Client: The target is urease subunit gamma 2 from Brucella abortus.

Target sequence: MHLTPREFDKLVIHMLSDVALKRKNKGLKLNHPEAVAVLSAYVLDGAREGKTVEEVMDGARSVLKADDVMDGVPDLLPLIQVEAVFSDGSRLVSLHNPIT

Starting antibody Fv: VH: EVQLVESGGGLVQPGGSLRLSCAASGFIFSYVTMNWVRQAPGKGLEWVGEIKPKANSYTTHYAESVKGRFTISRDDSKNSLYLQMNSLKTEDTAVYYCARLYHYKLPGVRVSLGADPWGQGTTVTVSS VL: DIVMTQTPLSLSVTPGQPASISCKSSQSLKDGNWGSRLNWVLQKPGQSPQRLIYEATIRASGVPDRFSGSGSGTDFTLKISRVEAEDVGVYYCMQDKDGFTFGQGTKLEIK

Structure prediction before any mutation:
């Protein structure tokens, strides 16, 4: 089986997110790449599950709280954009200040 | 609180040297590109140069007007940015600001902070 | 070298009226399909620069909704829907794609 480059990129995001969530569940605070991966995987999963862009944007605000991440991480994430395939086509999801 | 504080400005004669510092706090300094920007009295903003983070090998770039005379450096262990100014000219008289820049990419994902914050500035006067 | 051209260079506005400032870049500021690396910065009298808009259209935290940015690629606009006395100062557009390059500034004054 050969993955397309885009399928490989999504796999990397999901794997990092899984590792990051294991760390979070052990009580570790996430670093910047881990937080980015967790939020990105949430968007990709929401699109795959058939949610709308609006549902994903709204739900993403509950995925990580400031206490879940290392100091300074929320400040470096004022805007995160994720390209995902929804039922109505490929969309760019913009998350504004997603960690509060 | 995210802060940038410049220091080291003063009066210097043409041909002299001066070293400016920018102390950072409240953010992950080692991740960001740092910039120097200046403003001559009564004039607009002018970019002086940049220094990339460790992930980009601390690469520097300079405006043509200062190339060869100014050197930007950083010490990530001290959260500090520096501007070494040599062979100063009267046209280098300005308020000097530091500013951070941050963007981050993965395939299919982009994080954008842009150019924020800016410090309060330190004044350099080059005069006989 | 990306050149930023800003018009007008001076603007005198009656309080409560709208204002509009144009910015053009000599090269596209697009970062792929993600957005445009264009910022709007305000320098109030006697203060350091402070950011209003980034990515051409996104208001910075704490910036009132009467400020809005639009445009993409090479042509950008900052609009103030109702000018207030506290809005006086010099407005700069700036690109952050390749170093920083600034427009010449637009001085906003109250009539």
């Amino acid at each position: 089986m050969h993955l397309t480059p885009r399928e490989f990129d999504k796999l990397v995001i999901h794997m990092l997110s899984d590792v990051a969530l294991k760390r979070k569940n052990k009580g570790l605070k996430l670093n910047h790449p881990e937080a980015v991966a967790v939020l990105s995987a949430y968007v990709l999963d929401g699109a795959r599950e058939g949610k709308t862009v609006e549902e994903v944007m709204d739900g993403a605000r509950s995925v990580l709280k400031a206490d879940d991440v290392m100091d300074g991480v929320p400040d470096l994430l004022p805007l995160i954009q994720v390209e995902a395939v929804f039922s109505d086509g490929s969309r760019l999801v913009s998350l504004h200040n997603p960690i509060t | 609180e995210v802060q940038l504080v410049e220091s080291g400005g003063g009066l210097v004669q043409p041909g002299g040297s001066l070293r400016l510092s920018c102390a950072a706090s409240g953010f992950i300094f080692s991740y960001v590109t740092m910039n120097w920007v200046r403003q001559a009295p009564g004039k607009g903003l002018e970019w002086v140069g940049e220094i990339k983070p460790k992930a980009n090998s601390y690469t520097t770039h300079y405006a043509e007007s200062v190339k060869g005379r100014f050197t930007i450096s950083r010490d990530d262990s001290k959260n500090s940015l520096y501007l070494q100014m040599n062979s100063l000219k009267t046209e280098d008289t300005a308020v000097y600001y530091c500013a951070r820049l941050y963007h981050y990419k993965l395939p299919g994902v982009r994080v954008s902070l842009g150019a924020d914050p800016w410090g309060q500035g330190t004044t350099v006067t080059v005069s006989s | 070298d990306i050149v930023m051209t800003q018009t007008p260079l001076s603007l005198s506005v009656t309080p409560g009226q709208p204002a509009s400032i144009s910015c053009k870049s000599s090269q596209s500021l697009k970062d792929g399909n993600w957005g445009s690396r264009l910022n709007w910065v305000l320098q109030k009298p006697g203060q350091s620069p402070q950011r209003l808009i980034y990515e051409a259209t996104i208001r910075a935290s704490g910036v009132p909704d009467r400020f809005s940015g639009s445009g993409s690629g090479t042509d950008f606009t900052l609009k103030i829907s109702r000018v207030e006395a506290e809005d006086v100062g010099v407005y700069y557009c700036m690109q952050d794609k390749d170093g920083f390059t600034f427009g010449q500034g637009t001085k906003l004054e109250i009539k």

Consultant: Every structure and effect on binding here is a computed prediction, presumably a sensible guess but never a measurement.

Client: Numbering sequentially along each chain, the first mutant has heavy P to H at position 107, heavy G to W at position 108, and light N to E at position 33. What happens?

Consultant: Heavy P107 rests against target D9, heavy G108 shares a backbone hydrogen bond with target E83, and light N33 grazes target L92. The swaps are predicted to be harmless but no improvement, so the start remains the parent sequence. Heavy H107 hydrogen-bonds to target D9, heavy W108 keeps the backbone bond while spreading over target R6, D9, K10 and I13, and light E33 stays marginal. Heavy Y104 and V109 lose some contacts, which may cancel the gains.

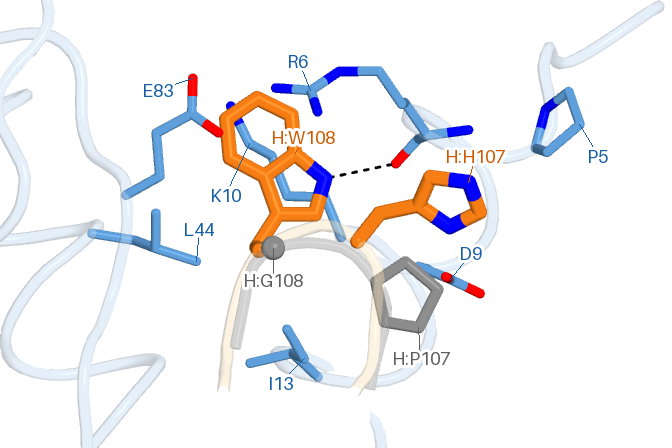
Heavy P to H at position 107 and G to W at position 108, with old side chains gray, new ones orange, and target residues, including R6, D9 and E83, blue. Each close-up shows one of several predicted models, with close polar atoms joined by dashes; a bond that most other predictions lack is treated as absent in the text.

Client: What about heavy R to L at position 110 with light Y to F at position 54?

Consultant: Heavy R110 bonds to target Q81 through backbone and side chain, while light Y54, in the framework, brushes target P78 and L79. This pair is predicted to be harmful. Light F54 settles against target L79, but heavy L110 keeps only the backbone bond. Heavy R100 also loses its salt bridge to target D75, and heavy S112 its backbone bond to target L79. The polar losses probably outweigh the added packing.

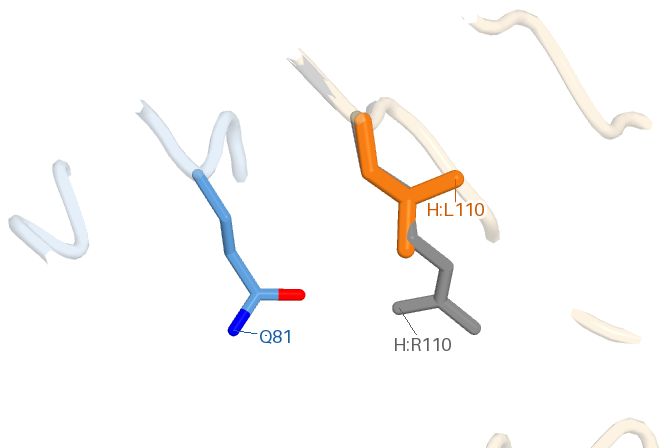
Heavy R to L at position 110, beside target Q81.

Client: And heavy G to R at position 108 with heavy R to A at position 110?

Consultant: These CDR-H3 residues hydrogen-bond to target E83 and Q81, respectively. The prediction is that swapping both is harmful. Heavy R108 gains a salt bridge to target E83 but approaches the positive target R6, and heavy A110 has no side-chain bond to offer. Repulsion, the missing bond or both could be responsible.

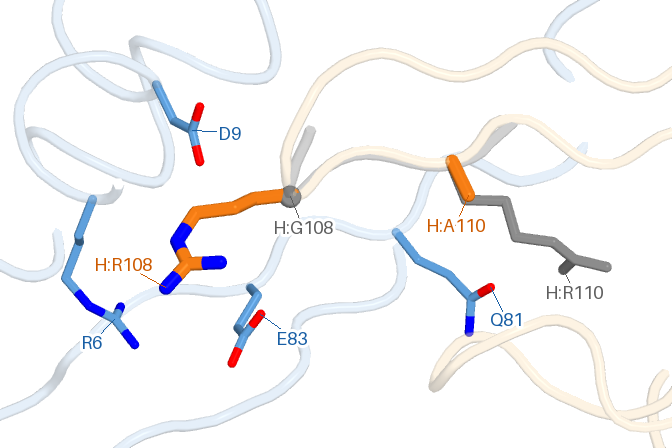
Heavy G to R at position 108 and R to A at position 110, with target R6, D9, Q81 and E83.

Client: How does heavy Y to N at position 104 fare with light Y to L at position 54?

Consultant: Heavy Y104 lies against H32 and V36 on a target helix, and light Y54 skims target P78 and L79. This mutant is predicted to be very harmful. Heavy N104 hardly reaches target H32, light L54 has no lasting contact, and heavy V111 loses target V36. Removing both rings plausibly loosens the packing, though their effects cannot be separated.

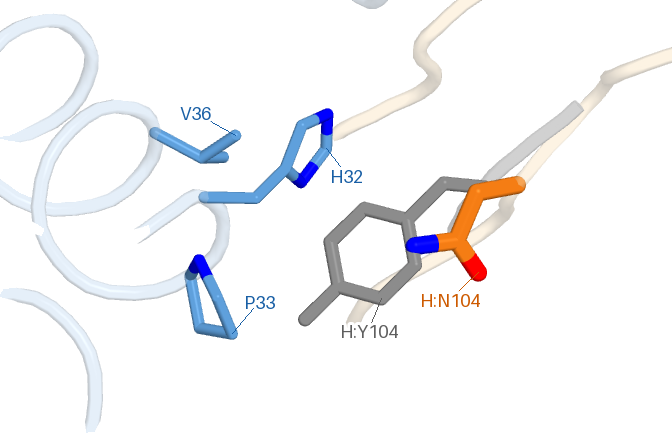
Heavy Y to N at position 104, near target H32, P33 and V36.

Client: Suppose we combine heavy I to W at position 28, heavy S to F at position 112, and light W to N at position 34?

Consultant: Heavy I28 touches target G72, V73 and L76, heavy S112 pairs with the backbone of target L79, and light W34 covers target Q81 and L92. Together the swaps are predicted to be severely harmful. The antibody cannot be placed reliably on the target, so there are no contacts to explain why.

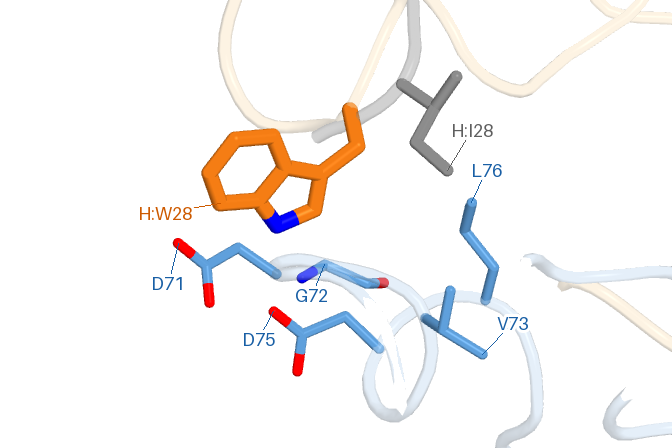
Heavy I to W at position 28, with target residues including G72, V73 and L76.

Client: What of heavy Y to F at position 102, heavy P to A at position 107, and light D to T at position 96?

Consultant: Heavy Y102 meets target H32 and L76, heavy P107 meets target D9, and light D96 has no stable target partner. The set is predicted to be harmful. Both new heavy residues keep those contacts, and light T96 makes none. However, heavy Y104 loses target H32 and V36, and heavy V111 also loses target V36. Perhaps proline helps shape the loop, although histidine is tolerated there in the first mutant.

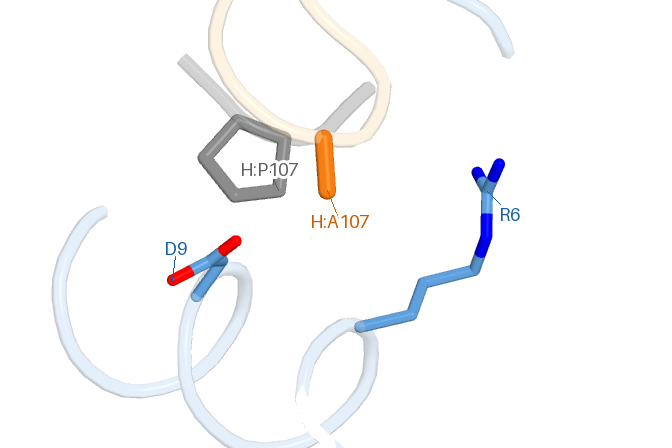
Heavy P to A at position 107, beside target R6 and D9.

Client: And heavy Y to L at position 31 alone?

Consultant: Heavy Y31, in CDR-H1, leans on target H32 and L76. Leucine is predicted to be harmless, leaving the parent sequence as it is. It reaches the same two residues, suggesting that nonpolar contact suffices here without a ring or hydroxyl.

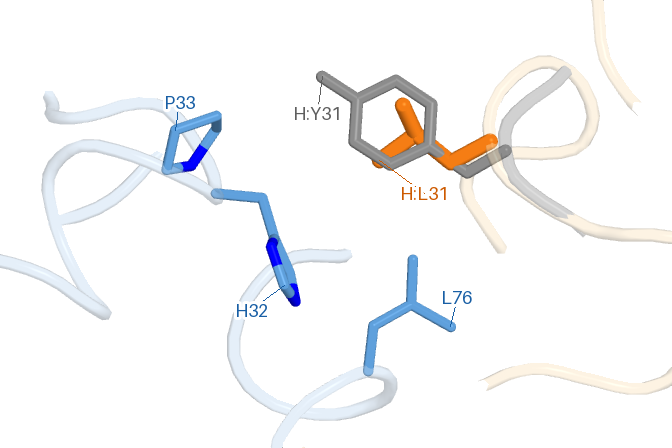
Heavy Y to L at position 31, with target H32, P33 and L76.

Client: In the light chain, what about W to F at position 34, R to Y at position 37, and I to N at position 58?

Consultant: Light W34 lies over target Q81 and L92, light R37 has no regular contact, and light I58 touches target L79 and H96. This combination is predicted to be helpful, and all three swaps enter the parent sequence. Light F34 preserves the packing, light Y37 stays off the target, and light N58 hydrogen-bonds to target H96. Light N33 also gains a bond to target E83. Better polar pairing along these strands may explain it, but no single swap can take the credit.

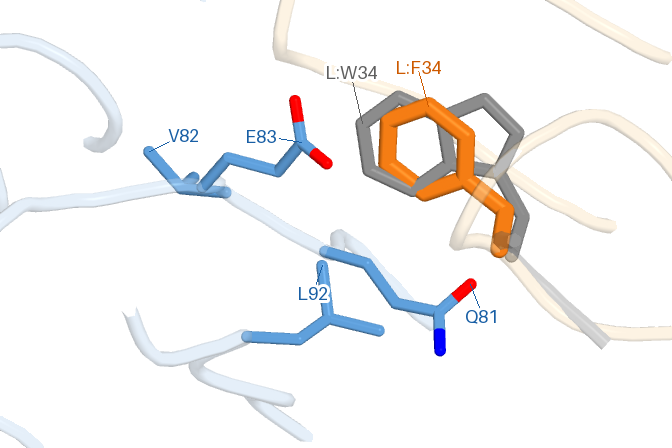
Light W to F at position 34, near target Q81, V82, E83 and L92.

Client: What does heavy I to Y at position 28 do?

Consultant: In the current parent sequence, heavy I28 contacts target G72 and L76. Tyrosine is predicted to be harmful. It touches more of the target and bonds to the backbone of target D71, but heavy Y104 loses target P33 and heavy V111 loses target H32. The larger side chain may nudge CDR-H3 off that helix.

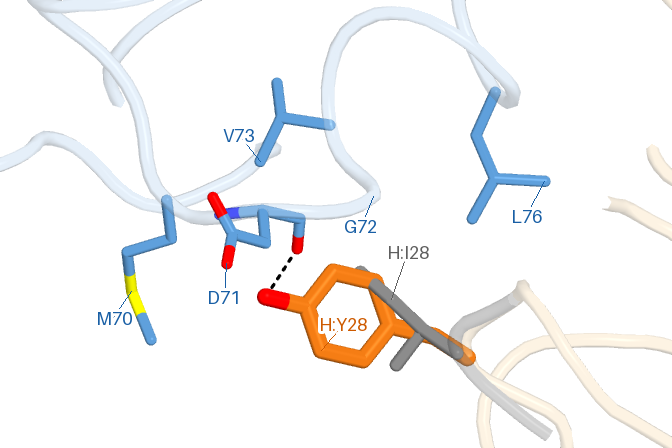
Heavy I to Y at position 28, with target residues including D71, G72 and L76.

Client: How about light A to S at position 60?

Consultant: Light A60, in CDR-L2, makes no sustained target contact. The swap is predicted to be slightly helpful and joins the parent sequence. Serine makes none either, so the contacts leave this small gain unexplained.

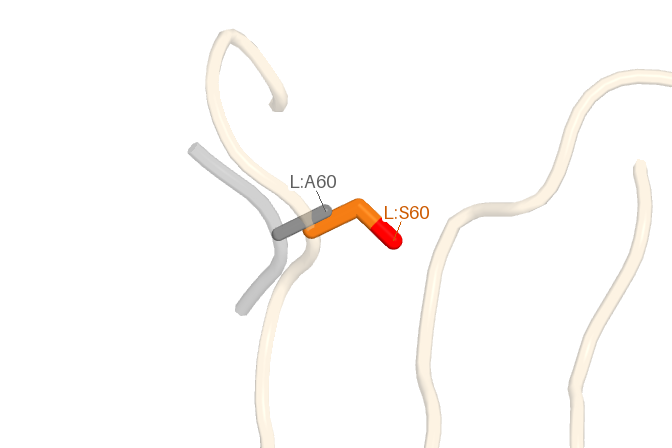
Light A to S at position 60, with no target residue close enough to draw.

Client: And light K to R at position 30?

Consultant: Light K30, in CDR-L1, does not engage the target. Arginine is predicted to be harmless, and the parent sequence is unchanged. It keeps the positive charge and likewise finds no target partner, which fits a neutral result.

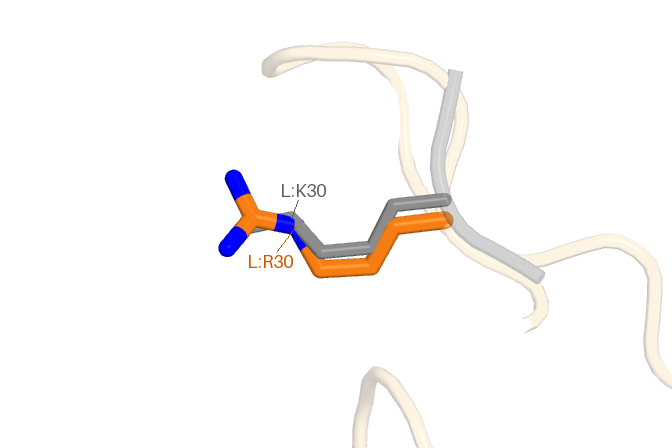
Light K to R at position 30, with no target residue in drawing range.

Client: What follows from heavy L to T at position 101?

Consultant: Although in CDR-H3, heavy L101 has no consistent target contact. This swap is predicted to be harmless too, and is not kept. Threonine also stays clear. Heavy R110 gains a bond to target Q81 while heavy S112 loses its bond to target L79, possibly an even trade.

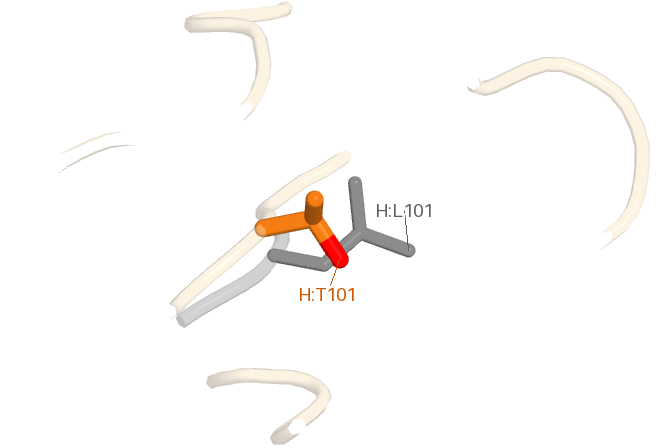
Heavy L to T at position 101, with no target residue near enough to show.

Client: What if heavy L to I at position 106 accompanies light K to R at position 30?

Consultant: Heavy L106 only grazes target V36, and light K30 has no target partner. The pair is predicted to be helpful, so both pass into the parent sequence. Heavy I106 now nestles against target I13, while light R30 remains unengaged. Since the light swap alone is neutral, this hydrophobic contact is the likelier cause.

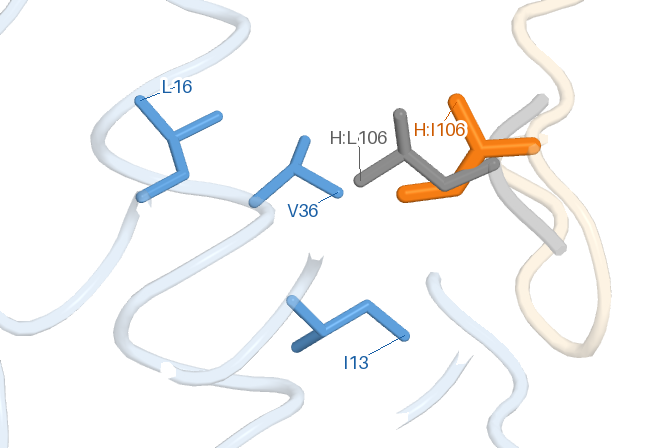
Heavy L to I at position 106, with target I13, L16 and V36.

Client: And light F to Q at position 34?

Consultant: Light F34 now covers target Q81, E83 and L92, with a backbone hydrogen bond to the first. Glutamine is predicted to be harmless, without earning a place in the parent sequence. It retains only target L92, but light E55 picks up target L79, which may compensate.

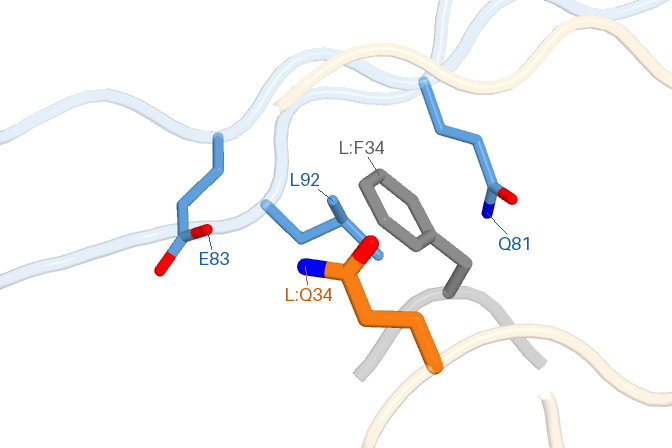
Light F to Q at position 34, beside target Q81, E83 and L92.

Client: Which design comes out best overall?

Consultant: It carries heavy I106 and light R30, F34, Y37, N58 and S60. It is predicted to be far better than the start, with a confidently modelled interface.

Final sequence: VH: EVQLVESGGGLVQPGGSLRLSCAASGFIFSYVTMNWVRQAPGKGLEWVGEIKPKANSYTTHYAESVKGRFTISRDDSKNSLYLQMNSLKTEDTAVYYCARLYHYKIPGVRVSLGADPWGQGTTVTVSS VL: DIVMTQTPLSLSVTPGQPASISCKSSQSLRDGNFGSYLNWVLQKPGQSPQRLIYEATNRSSGVPDRFSGSGSGTDFTLKISRVEAEDVGVYYCMQDKDGFTFGQGTKLEIK

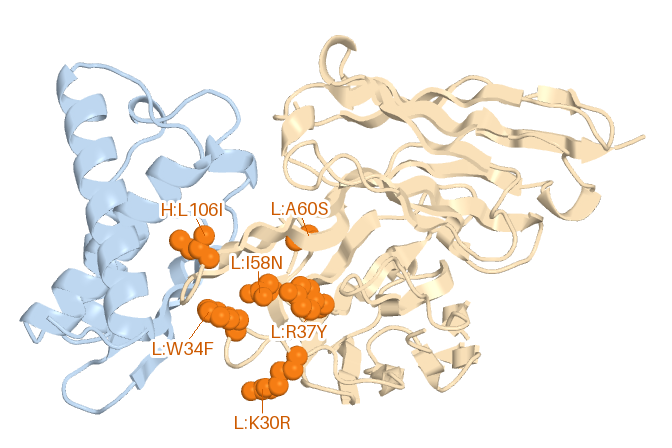
The whole final complex, with the target pale blue, the binder pale orange, and side chains that differ from the start as orange spheres.

Client: So what does this target want from a binder?

Consultant: The predictions favor a CDR-H3 whose backbone, at heavy positions 108, 110 and 112, pairs with target E83, Q81 and L79. Around it they favor nonpolar side chains: heavy I106 on target I13, heavy V109 and V111 around target I80, and heavy L113 on target P78. Heavy Y102 and Y104 set rings against target H32, and heavy R100 offers a positive charge to target D75. The favored light chain gives target H96 a polar partner at position 58. Heavy position 31 and light position 34 tolerate losing their rings.

The predictions argue against a bulky aromatic at heavy position 28 and, less certainly because other swaps come along, against replacing heavy Y104 or R110. Avoid pulling heavy V111 away from target V36, a loss shared by several harmful mutants, and be wary of extra contacts that come at the expense of existing CDR-H3 packing.